Designing a helical minibinder against a Marimonas DUF1311 protein

The binding site on the DUF1311 domain-containing protein from Marimonas poses a problem of mixed chemistry. Its helices and loops present methionine, leucine and proline among charged and polar side chains. A binder must cover the nonpolar surface without stripping water from polar groups and leaving them with no partner.

The target has this sequence: MTVKRVLTATVFCLGQATVPVLAGVDLTAAETCMAQQIASGQNPALCLDTAHADCLLSPADAPAVATLCFTEARKAWDAGIAAEMARIRDNAPEKIAAIAAIEVKYDLLTGLTQCDRMEELAKVASEEPADSIQRQKARCTASSAGLAYLRLRYRGSDIE

The starting minibinder, 63 residues long, has this one: SMPEKYERLKQLYKELQELEFEYGIRVFDGNADPDEERELFELEEEVDELYEELYEEYEEENE

Predicted starting complex, target first:
């Protein structure tokens, strides 16, 4: 049960806006962005900021709002990874599916470990307040999952 | 200073993520480039070295 108390703005956000408020990532839009970046010779990692645009627009003086937004984005990326791995296991040779599973686990482990390292150092080497450090970590973990998803989708793009 | 080194580390990590992603795409396409692999390894080492340097400075300031 959500405890959000929404006033007049809720009238304009009935049903459809509830999903964007939970910061769901549009996985189709992220894939389209990746395809466009590759076709133009650009780095698809740039698509993360586009996918996280609502989180990035959160007020700087309320970092907890952005932290929640990135946390929900991370869940959406995780769900995308699970769905794509299931599709790959169902439609690709067993060896290909095993390689894809290893790659996505490695991408997540490596990225999440670096997010922990950066959080640790931010506490001791930066002048940032604790809630800003949490926002940075939430963005880091969402971005790590997003990159892992996009690479998995790229590997899976030739699999029907 | 530690804050300045921390900001540099953040920038290096962003560059590392971007290079790792592009390298992964090229490897998958069968277009692995040894020069890019070397750049990736060197950037990983620079990130690790700066991380250790910051940790050592922290320990020295808290003795």
């Amino acid at each position: 049960m959500t405890v959000k108390r929404v006033l007049t703005a809720t009238v304009f956000c009935l049903g459809q806006a509830t999903v964007p408020v939970l910061a769901g990532v549009d996985l189709t839009a992220a894939e389209t962005c990746m395809a466009q970046q590759i076709a133009s010779g650009q780095n698809p990692a740039l698509c993360l900021d586009t996918a996280h645009a609502d989180c990035l627009l959160s007020p700087a003086d309320a970092p907890a709002v952005a932290t929640l937004c990135f946390t929900e984005a991370r869940k959406a990326w995780d769900a995308g990874i699970a769905a794509e791995m299931a599709r790959i296991r169902d439609n690709a040779p067993e060896k290909i599916a095993a390689i894809a599973a290893i790659e996505v686990k490695y991408d997540l482990l490596t990225g999440l470990t670096q997010c922990d390292r950066m959080e640790e150092l931010a506490k001791v080497a930066s002048e940032e307040p604790a809630d800003s450090i949490q926002r940075q970590k939430a963005r880091c973990t969402a971005s790590s999952a997003g990159l892992a998803y996009l690479r998995l989708r790229y590997r899976g793009s030739d699999i029907e | 200073s530690m804050p300045e080194k921390y900001e540099r580390l953040k920038q290096l990590y962003k560059e590392l993520q971007e290079l790792e992603f592009e390298y992964g795409i090229r490897v998958f396409d069968g277009n692995a480039d040894p020069d890019e692999e070397r750049e990736l390894f060197e950037l990983e080492e620079e990130v690790d070295e700066l991380y250790e340097e910051l940790y050592e400075e922290y320990e020295e300031e808290n003795e």

All structures and binding outcomes described here are computational estimates, and none has been measured. Each round makes replacements in the incumbent, the best design so far, and they carry forward only if the variant improves on it. Target residues are identified as such; all others belong to the binder.

Round 1 makes the replacements p.Glu18Lys and p.Leu54Ile, which together are predicted to be neutral. Glu18 has a backbone hydrogen bond with target Asn43, whereas lysine simply rests against that residue. Isoleucine at 54 keeps the contact with target Leu121. Both positions appear to tolerate some change, and the starting design remains the incumbent.

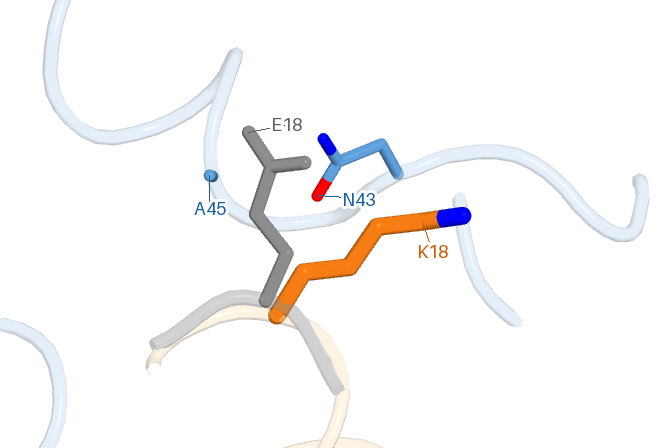
The p.Glu18Lys replacement beside target Asn43 and Ala45, with the old side chain gray, the new one orange and target residues blue. Dashes in these pictures mark polar contacts in a single prediction; only those that persist from model to model count as bonds in the text.

In round 2, p.Glu18Phe, p.Phe21Ala and p.Phe28Trp are expected to reduce affinity. Phe21 lies against target Pro44, Leu147, Leu150 and Arg151, but alanine reaches only target Ala45 and Leu147. Phe18 adds a contact with target Leu46, and Trp28 one with target Arg151, yet these gains apparently cannot repay the loss of the ring at 21.

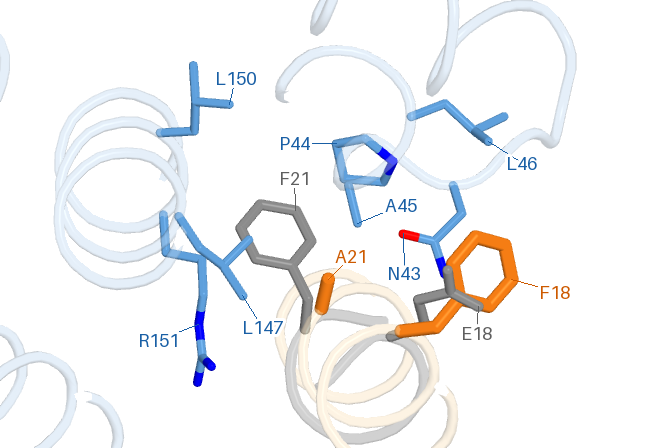
The p.Phe21Ala and p.Glu18Phe replacements with target Asn43, Pro44, Leu46, Leu147 and Leu150.

Round 3 pairs p.Tyr6Phe with p.Asp48Glu and is predicted to stabilize the complex greatly. Without its hydroxyl, the ring at 6 still lies against target Met118, Leu121, Ala122 and Ser126. Its hydrogen bond to target Gln136 disappears, and Lys10 now supplies one. Glu48 keeps the salt bridge to target Arg117 with one more methylene of reach. Either a less polar ring or a better-placed carboxylate could account for the gain, and both carry forward.

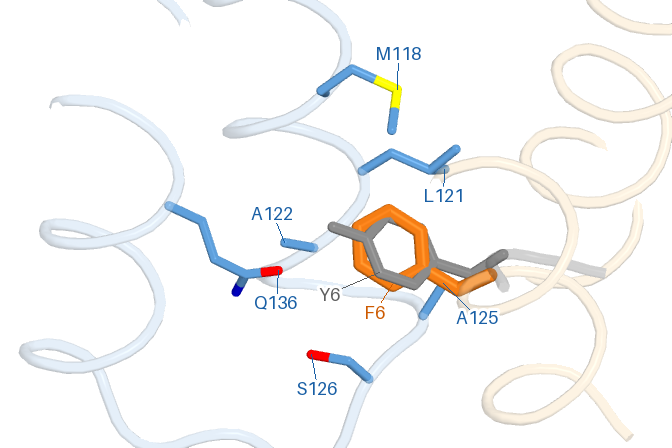
The p.Tyr6Phe replacement among target Met118, Leu121, Ala122, Ser126 and Gln136.

Round 4 combines p.Phe6Tyr, p.Tyr13Leu and p.Phe28Tyr, a set predicted to be deleterious. Tyr6 regains its hydrogen bond to target Gln136, Leu13 adds a contact with target Met118, and Tyr28 bonds to target Asp158 and the backbone of target Arg155. Extra hydrogen bonds need not help, since each polar group gives up bonds with water to form them.

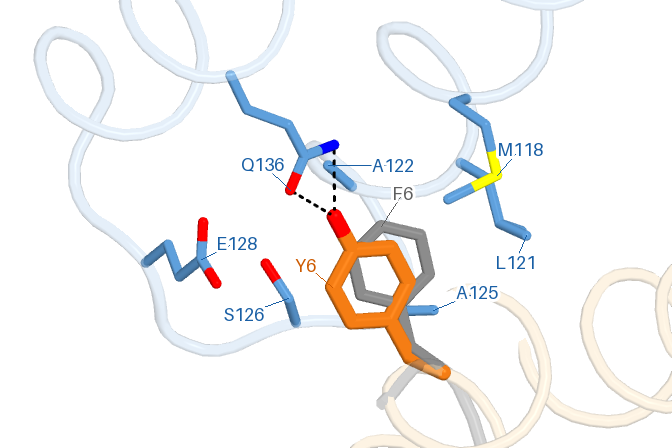
The p.Phe6Tyr replacement near target Met118, Leu121 and Gln136.

The replacements of round 5, p.Met2Val, p.Lys10Val and p.Tyr55Arg, are expected to reduce affinity sharply. The variant cannot be placed reliably on the target, so its contacts are unknown. In the incumbent, Met2 touches target Ala125 and Tyr55 only grazes the surface, while Lys10 lies along target Met118, pairs with target Glu128 and bonds to target Gln136. Valine has neither the reach nor the charge for that role, which may explain the loss.

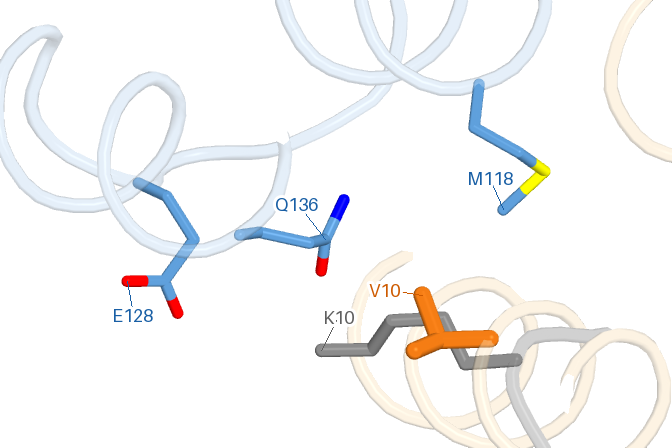
The p.Lys10Val replacement with target Met118, Glu128 and Gln136.

Round 6 introduces p.Phe6Arg, p.Gln17Trp and p.Phe21Val, and is predicted to destabilize the complex severely. Again, no dependable arrangement emerges. Plausible causes are a charge at the largely nonpolar site of Phe6 and a much smaller side chain at 21, although the added bulk at 17 may contribute.

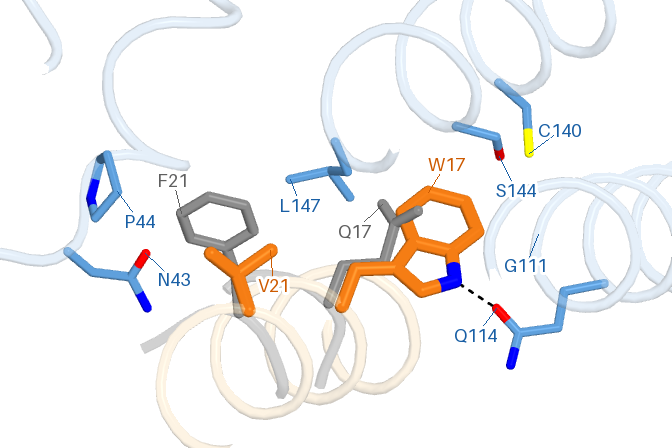
The p.Phe21Val and p.Gln17Trp replacements with target Pro44, Gln114, Cys140 and Leu147.

In round 7, p.Lys14Arg, p.Asp29Ser and p.Tyr55Gln are predicted to be strongly deleterious. Arg14 turns a marginal contact with target Asp49 into a salt bridge but approaches the positive charge of target Arg139. Ser29 keeps the hydrogen bond to target Tyr154 while losing the packing against it, and residue 55 remains peripheral. These modest changes do not readily explain so large an effect.

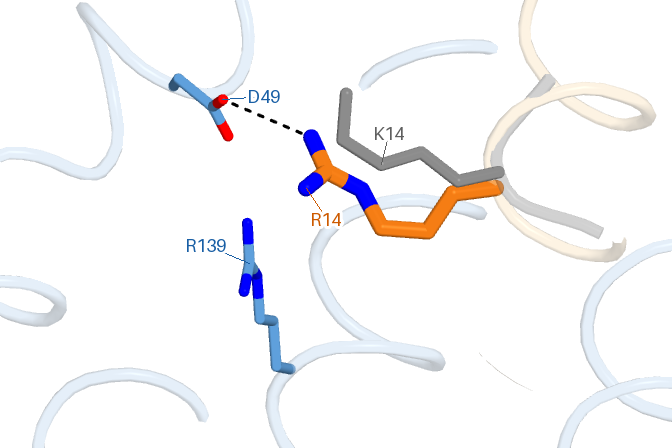
The p.Lys14Arg replacement with target Asp49 and Arg139.

Round 8 brings together p.Glu22Trp, p.Ile25Leu and p.Phe28Tyr, which are expected to enhance affinity. Glu22 touches only target Asn43, whereas the broad indole covers the target loop from Gly41 to Asn43 and the adjoining Pro44. Leu25 also reaches target Pro44 while keeping target Tyr154, and Tyr28 adds a hydrogen bond to the backbone of target Arg155. Wider coverage is a likely cause, though the contributions cannot be separated. All three enter the incumbent.

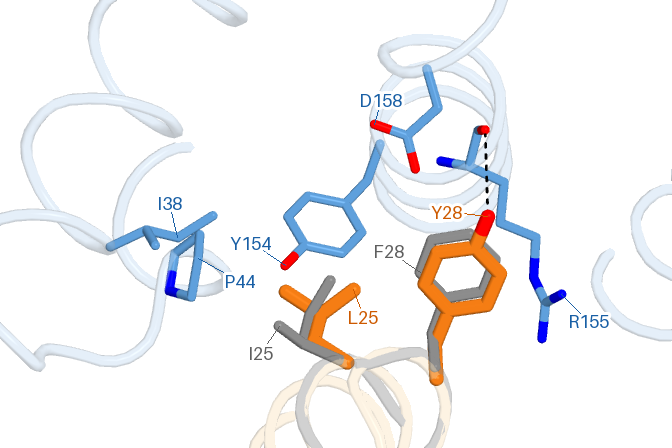
The p.Phe28Tyr and p.Ile25Leu replacements beside target Pro44, Tyr154 and Arg155.

With p.Phe6Leu, p.Lys10Ser and p.Gln17Leu, round 9 is predicted to destabilize the complex greatly. Leu6 loses the ring's contacts with target Met118 and Ala122. Ser10 makes neither of lysine's polar interactions, and Leu17 scarcely reaches target Leu147, against which glutamine rests. The interface thins at all three positions.

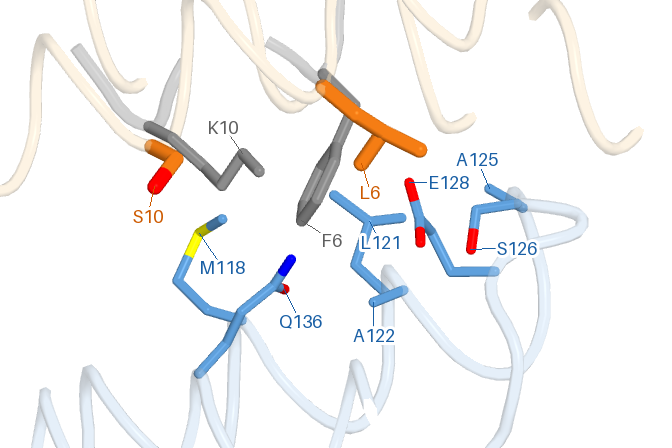
The p.Phe6Leu and p.Lys10Ser replacements with target Met118, Ala122, Glu128 and Gln136.

Round 10 tests p.Gln17Trp, p.Phe21Leu and p.Glu48Tyr, and the combination is expected to reduce affinity. Trp17 gains target Cys140, but Leu21 falls short of target Leu150 and Arg151, and Tyr48 gives up the salt bridge to target Arg117 without finding another lasting partner. Either loss could outweigh the new contact.

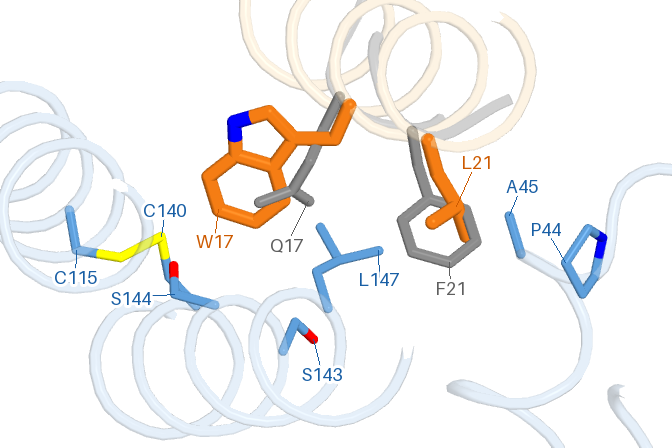
The p.Phe21Leu and p.Gln17Trp replacements near target Pro44, Ala45, Cys140 and Leu147.

In round 11, p.Leu16Tyr, p.Tyr51Ile and p.Tyr55Leu are predicted to be beneficial. On the binder's second helix, Ile51 preserves the contacts with target Arg117 and Leu121. Leu55 settles against target Leu121, which tyrosine only brushes, as Leu54 leaves it. Elsewhere, Glu20 gains a salt bridge to target Arg151, and Lys10 packs against target Gln136. The smaller aliphatic side chains may let the helices seat better. Residue 16 has no persistent target contact in either form, so any effect there is probably indirect. All three replacements carry forward.

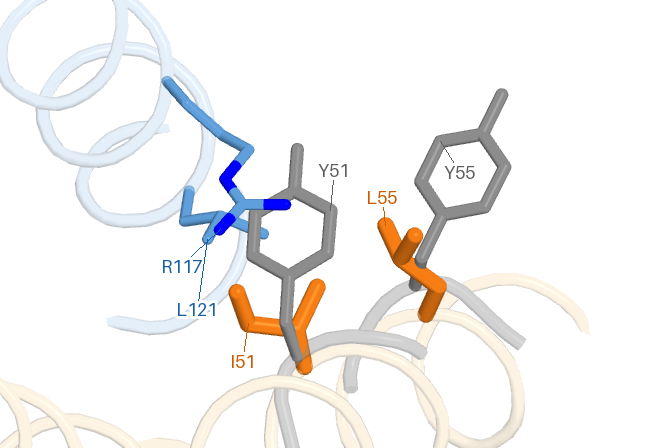
The p.Tyr51Ile and p.Tyr55Leu replacements beside target Arg117 and Leu121.

Round 12 makes p.Phe6His, p.Lys10Leu and p.Trp22Tyr, which are expected to reduce affinity greatly. The binder shifts on the target. His6 loses target Met118 and Leu121, Leu10 loses the salt bridge and hydrogen bond of lysine, and Tyr22 no longer reaches target Gly41. A small, polar ring seems a poor substitute for phenylalanine, though the other losses may share the blame.

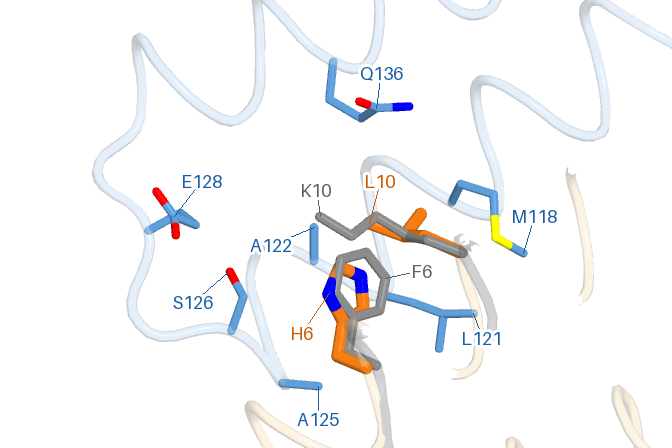
The p.Phe6His and p.Lys10Leu replacements with target Met118, Leu121, Glu128 and Gln136.

The set in round 13, p.Phe6Tyr, p.Glu7Val and p.Gln17His, is predicted to destabilize the complex. Val7 removes a negative charge near target Glu128, and residue 17 trades target Leu147 for target Gln114. Tyr6 again bonds to target Gln136, and this time Lys10 loses its hold on that residue. Together with rounds 3 and 4, this suggests that the hydroxyl at 6 is unfavorable, although no comparison isolates it.

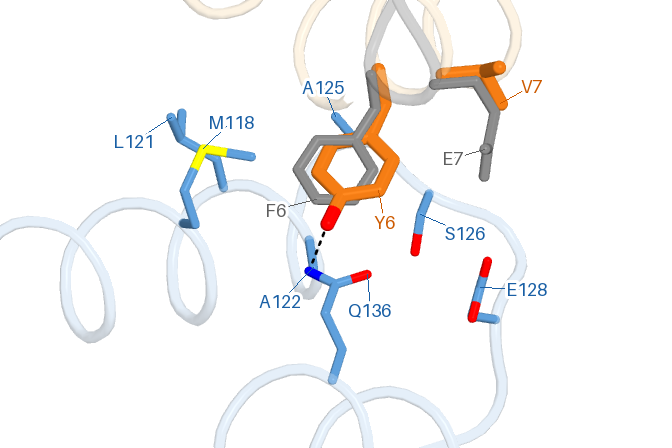
The p.Phe6Tyr and p.Glu7Val replacements near target Met118, Glu128 and Gln136.

Round 14 pairs p.Glu18Asp with p.Trp22Tyr and is expected to leave affinity about unchanged. Asp18 preserves the contacts with target Asn43 and Ala45. Tyr22 loses target Gly41 but still covers target Gln42, Asn43 and Pro44, adding a hydrogen bond to the backbone of the first. The incumbent stays, and the tolerance of Tyr22 points to positions 6 and 10 as the likelier trouble in round 12.

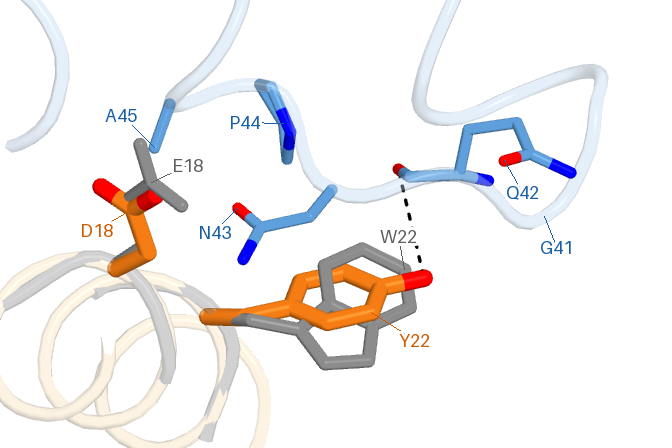
The p.Trp22Tyr and p.Glu18Asp replacements along target Gly41 through Ala45.

In round 15, p.Gln17Trp, p.Phe21Tyr and p.Tyr28Gln are predicted to be highly deleterious. Trp17 adds target Cys140, Ser143 and Ser144. Tyr21 bonds to the target backbone at Leu147 and Arg151 but loses target Leu150, while Gln28 leaves target Tyr154 and Arg155 for target Arg151. The Glu20 salt bridge also disappears. Disturbed packing at two aromatic positions may cost more than the new contacts return.

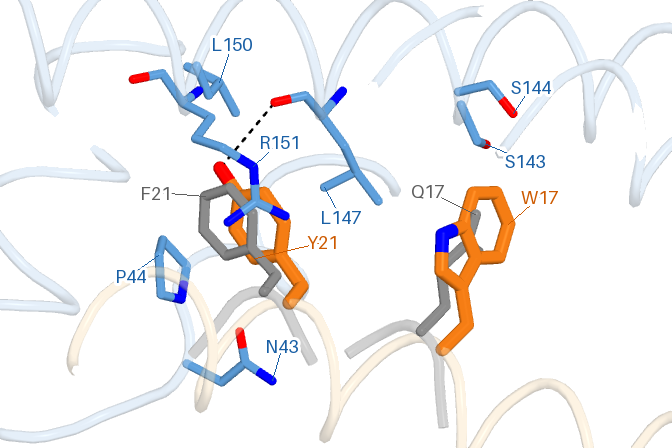
The p.Phe21Tyr and p.Gln17Trp replacements with target Ser144, Leu147, Leu150 and Arg151.

Round 16 introduces p.Phe6Trp, p.Leu19Gln and p.Phe21Ser, which are expected to reduce affinity steeply. Ser21 retains only target Leu147. Trp6, despite its size, loses target Met118 and Ala125, and nearby Lys10 loses both target Met118 and its hydrogen bond, suggesting that the larger ring fits poorly. Residue 19 stays at the margin.

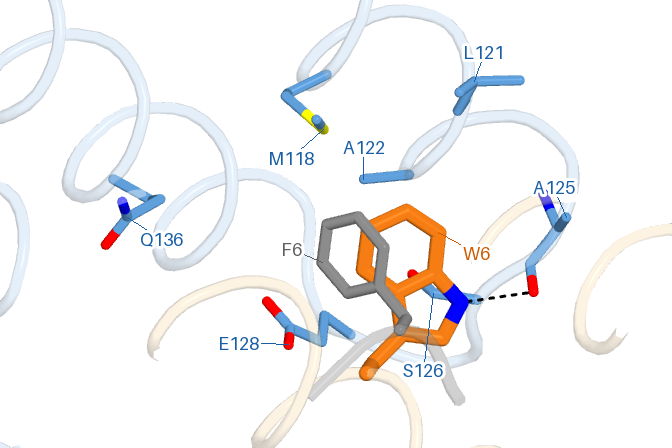
The p.Phe6Trp replacement among target Met118, Leu121, Ala122 and Ala125.

Round 17 combines p.Leu19Phe, p.Phe21Tyr and p.Tyr58His, and is predicted to destabilize the complex strongly. Residue 19 still only skims target Asn43, and His58 keeps the contact with target Val124, while Lys10 loses target Met118. Tyr21 again gives up target Leu150 and bonds to the backbone of target Arg151. The recurrence suggests that a hydroxyl keeps this ring from seating well.

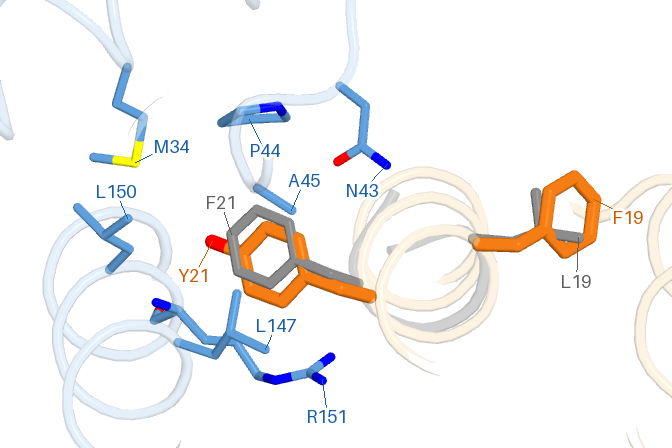
The p.Phe21Tyr and p.Leu19Phe replacements with target Asn43, Pro44, Leu150 and Arg151.

The best design overall is the incumbent from round 11. It carries p.Tyr6Phe, p.Leu16Tyr, p.Glu22Trp, p.Ile25Leu, p.Phe28Tyr, p.Asp48Glu, p.Tyr51Ile and p.Tyr55Leu. Its interface is modelled with confidence, and together the replacements are expected to enhance affinity greatly over the start.

Its sequence is: SMPEKFERLKQLYKEYQELEFWYGLRVYDGNADPDEERELFELEEEVEELIEELLEEYEEENE

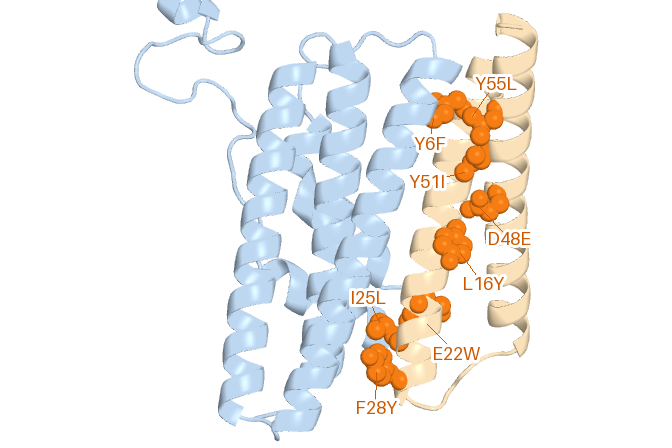
The whole final complex, with the target pale blue, the binder pale orange and side chains that differ from the start as orange spheres.

For this target, the predictions favor a first helix anchored by two phenylalanines: Phe6 against target Met118, Leu121 and Ala122, and Phe21 against target Pro44, Leu147 and Leu150. They also favor the long, positive side chain of Lys10, which reaches target Glu128 and Gln136. Every variant that gives up one of these three fares worse, although always alongside other replacements.

Around these anchors, the favored design has an aromatic residue at 22, tryptophan or perhaps tyrosine, over the target loop. It sets leucine at 25 and a ring at 28 against target Tyr154, glutamate at 48 opposite target Arg117, and aliphatic side chains at 51 and 55 against target Leu121. Position 18 appears to accept either charge. The predictions argue against shrinking either phenylalanine or making it more polar, enlarging the ring at 6, and putting a shorter, uncharged residue at 10. They give no support to replacing Gln17, or to adding a hydrogen bond at the expense of an anchor's packing.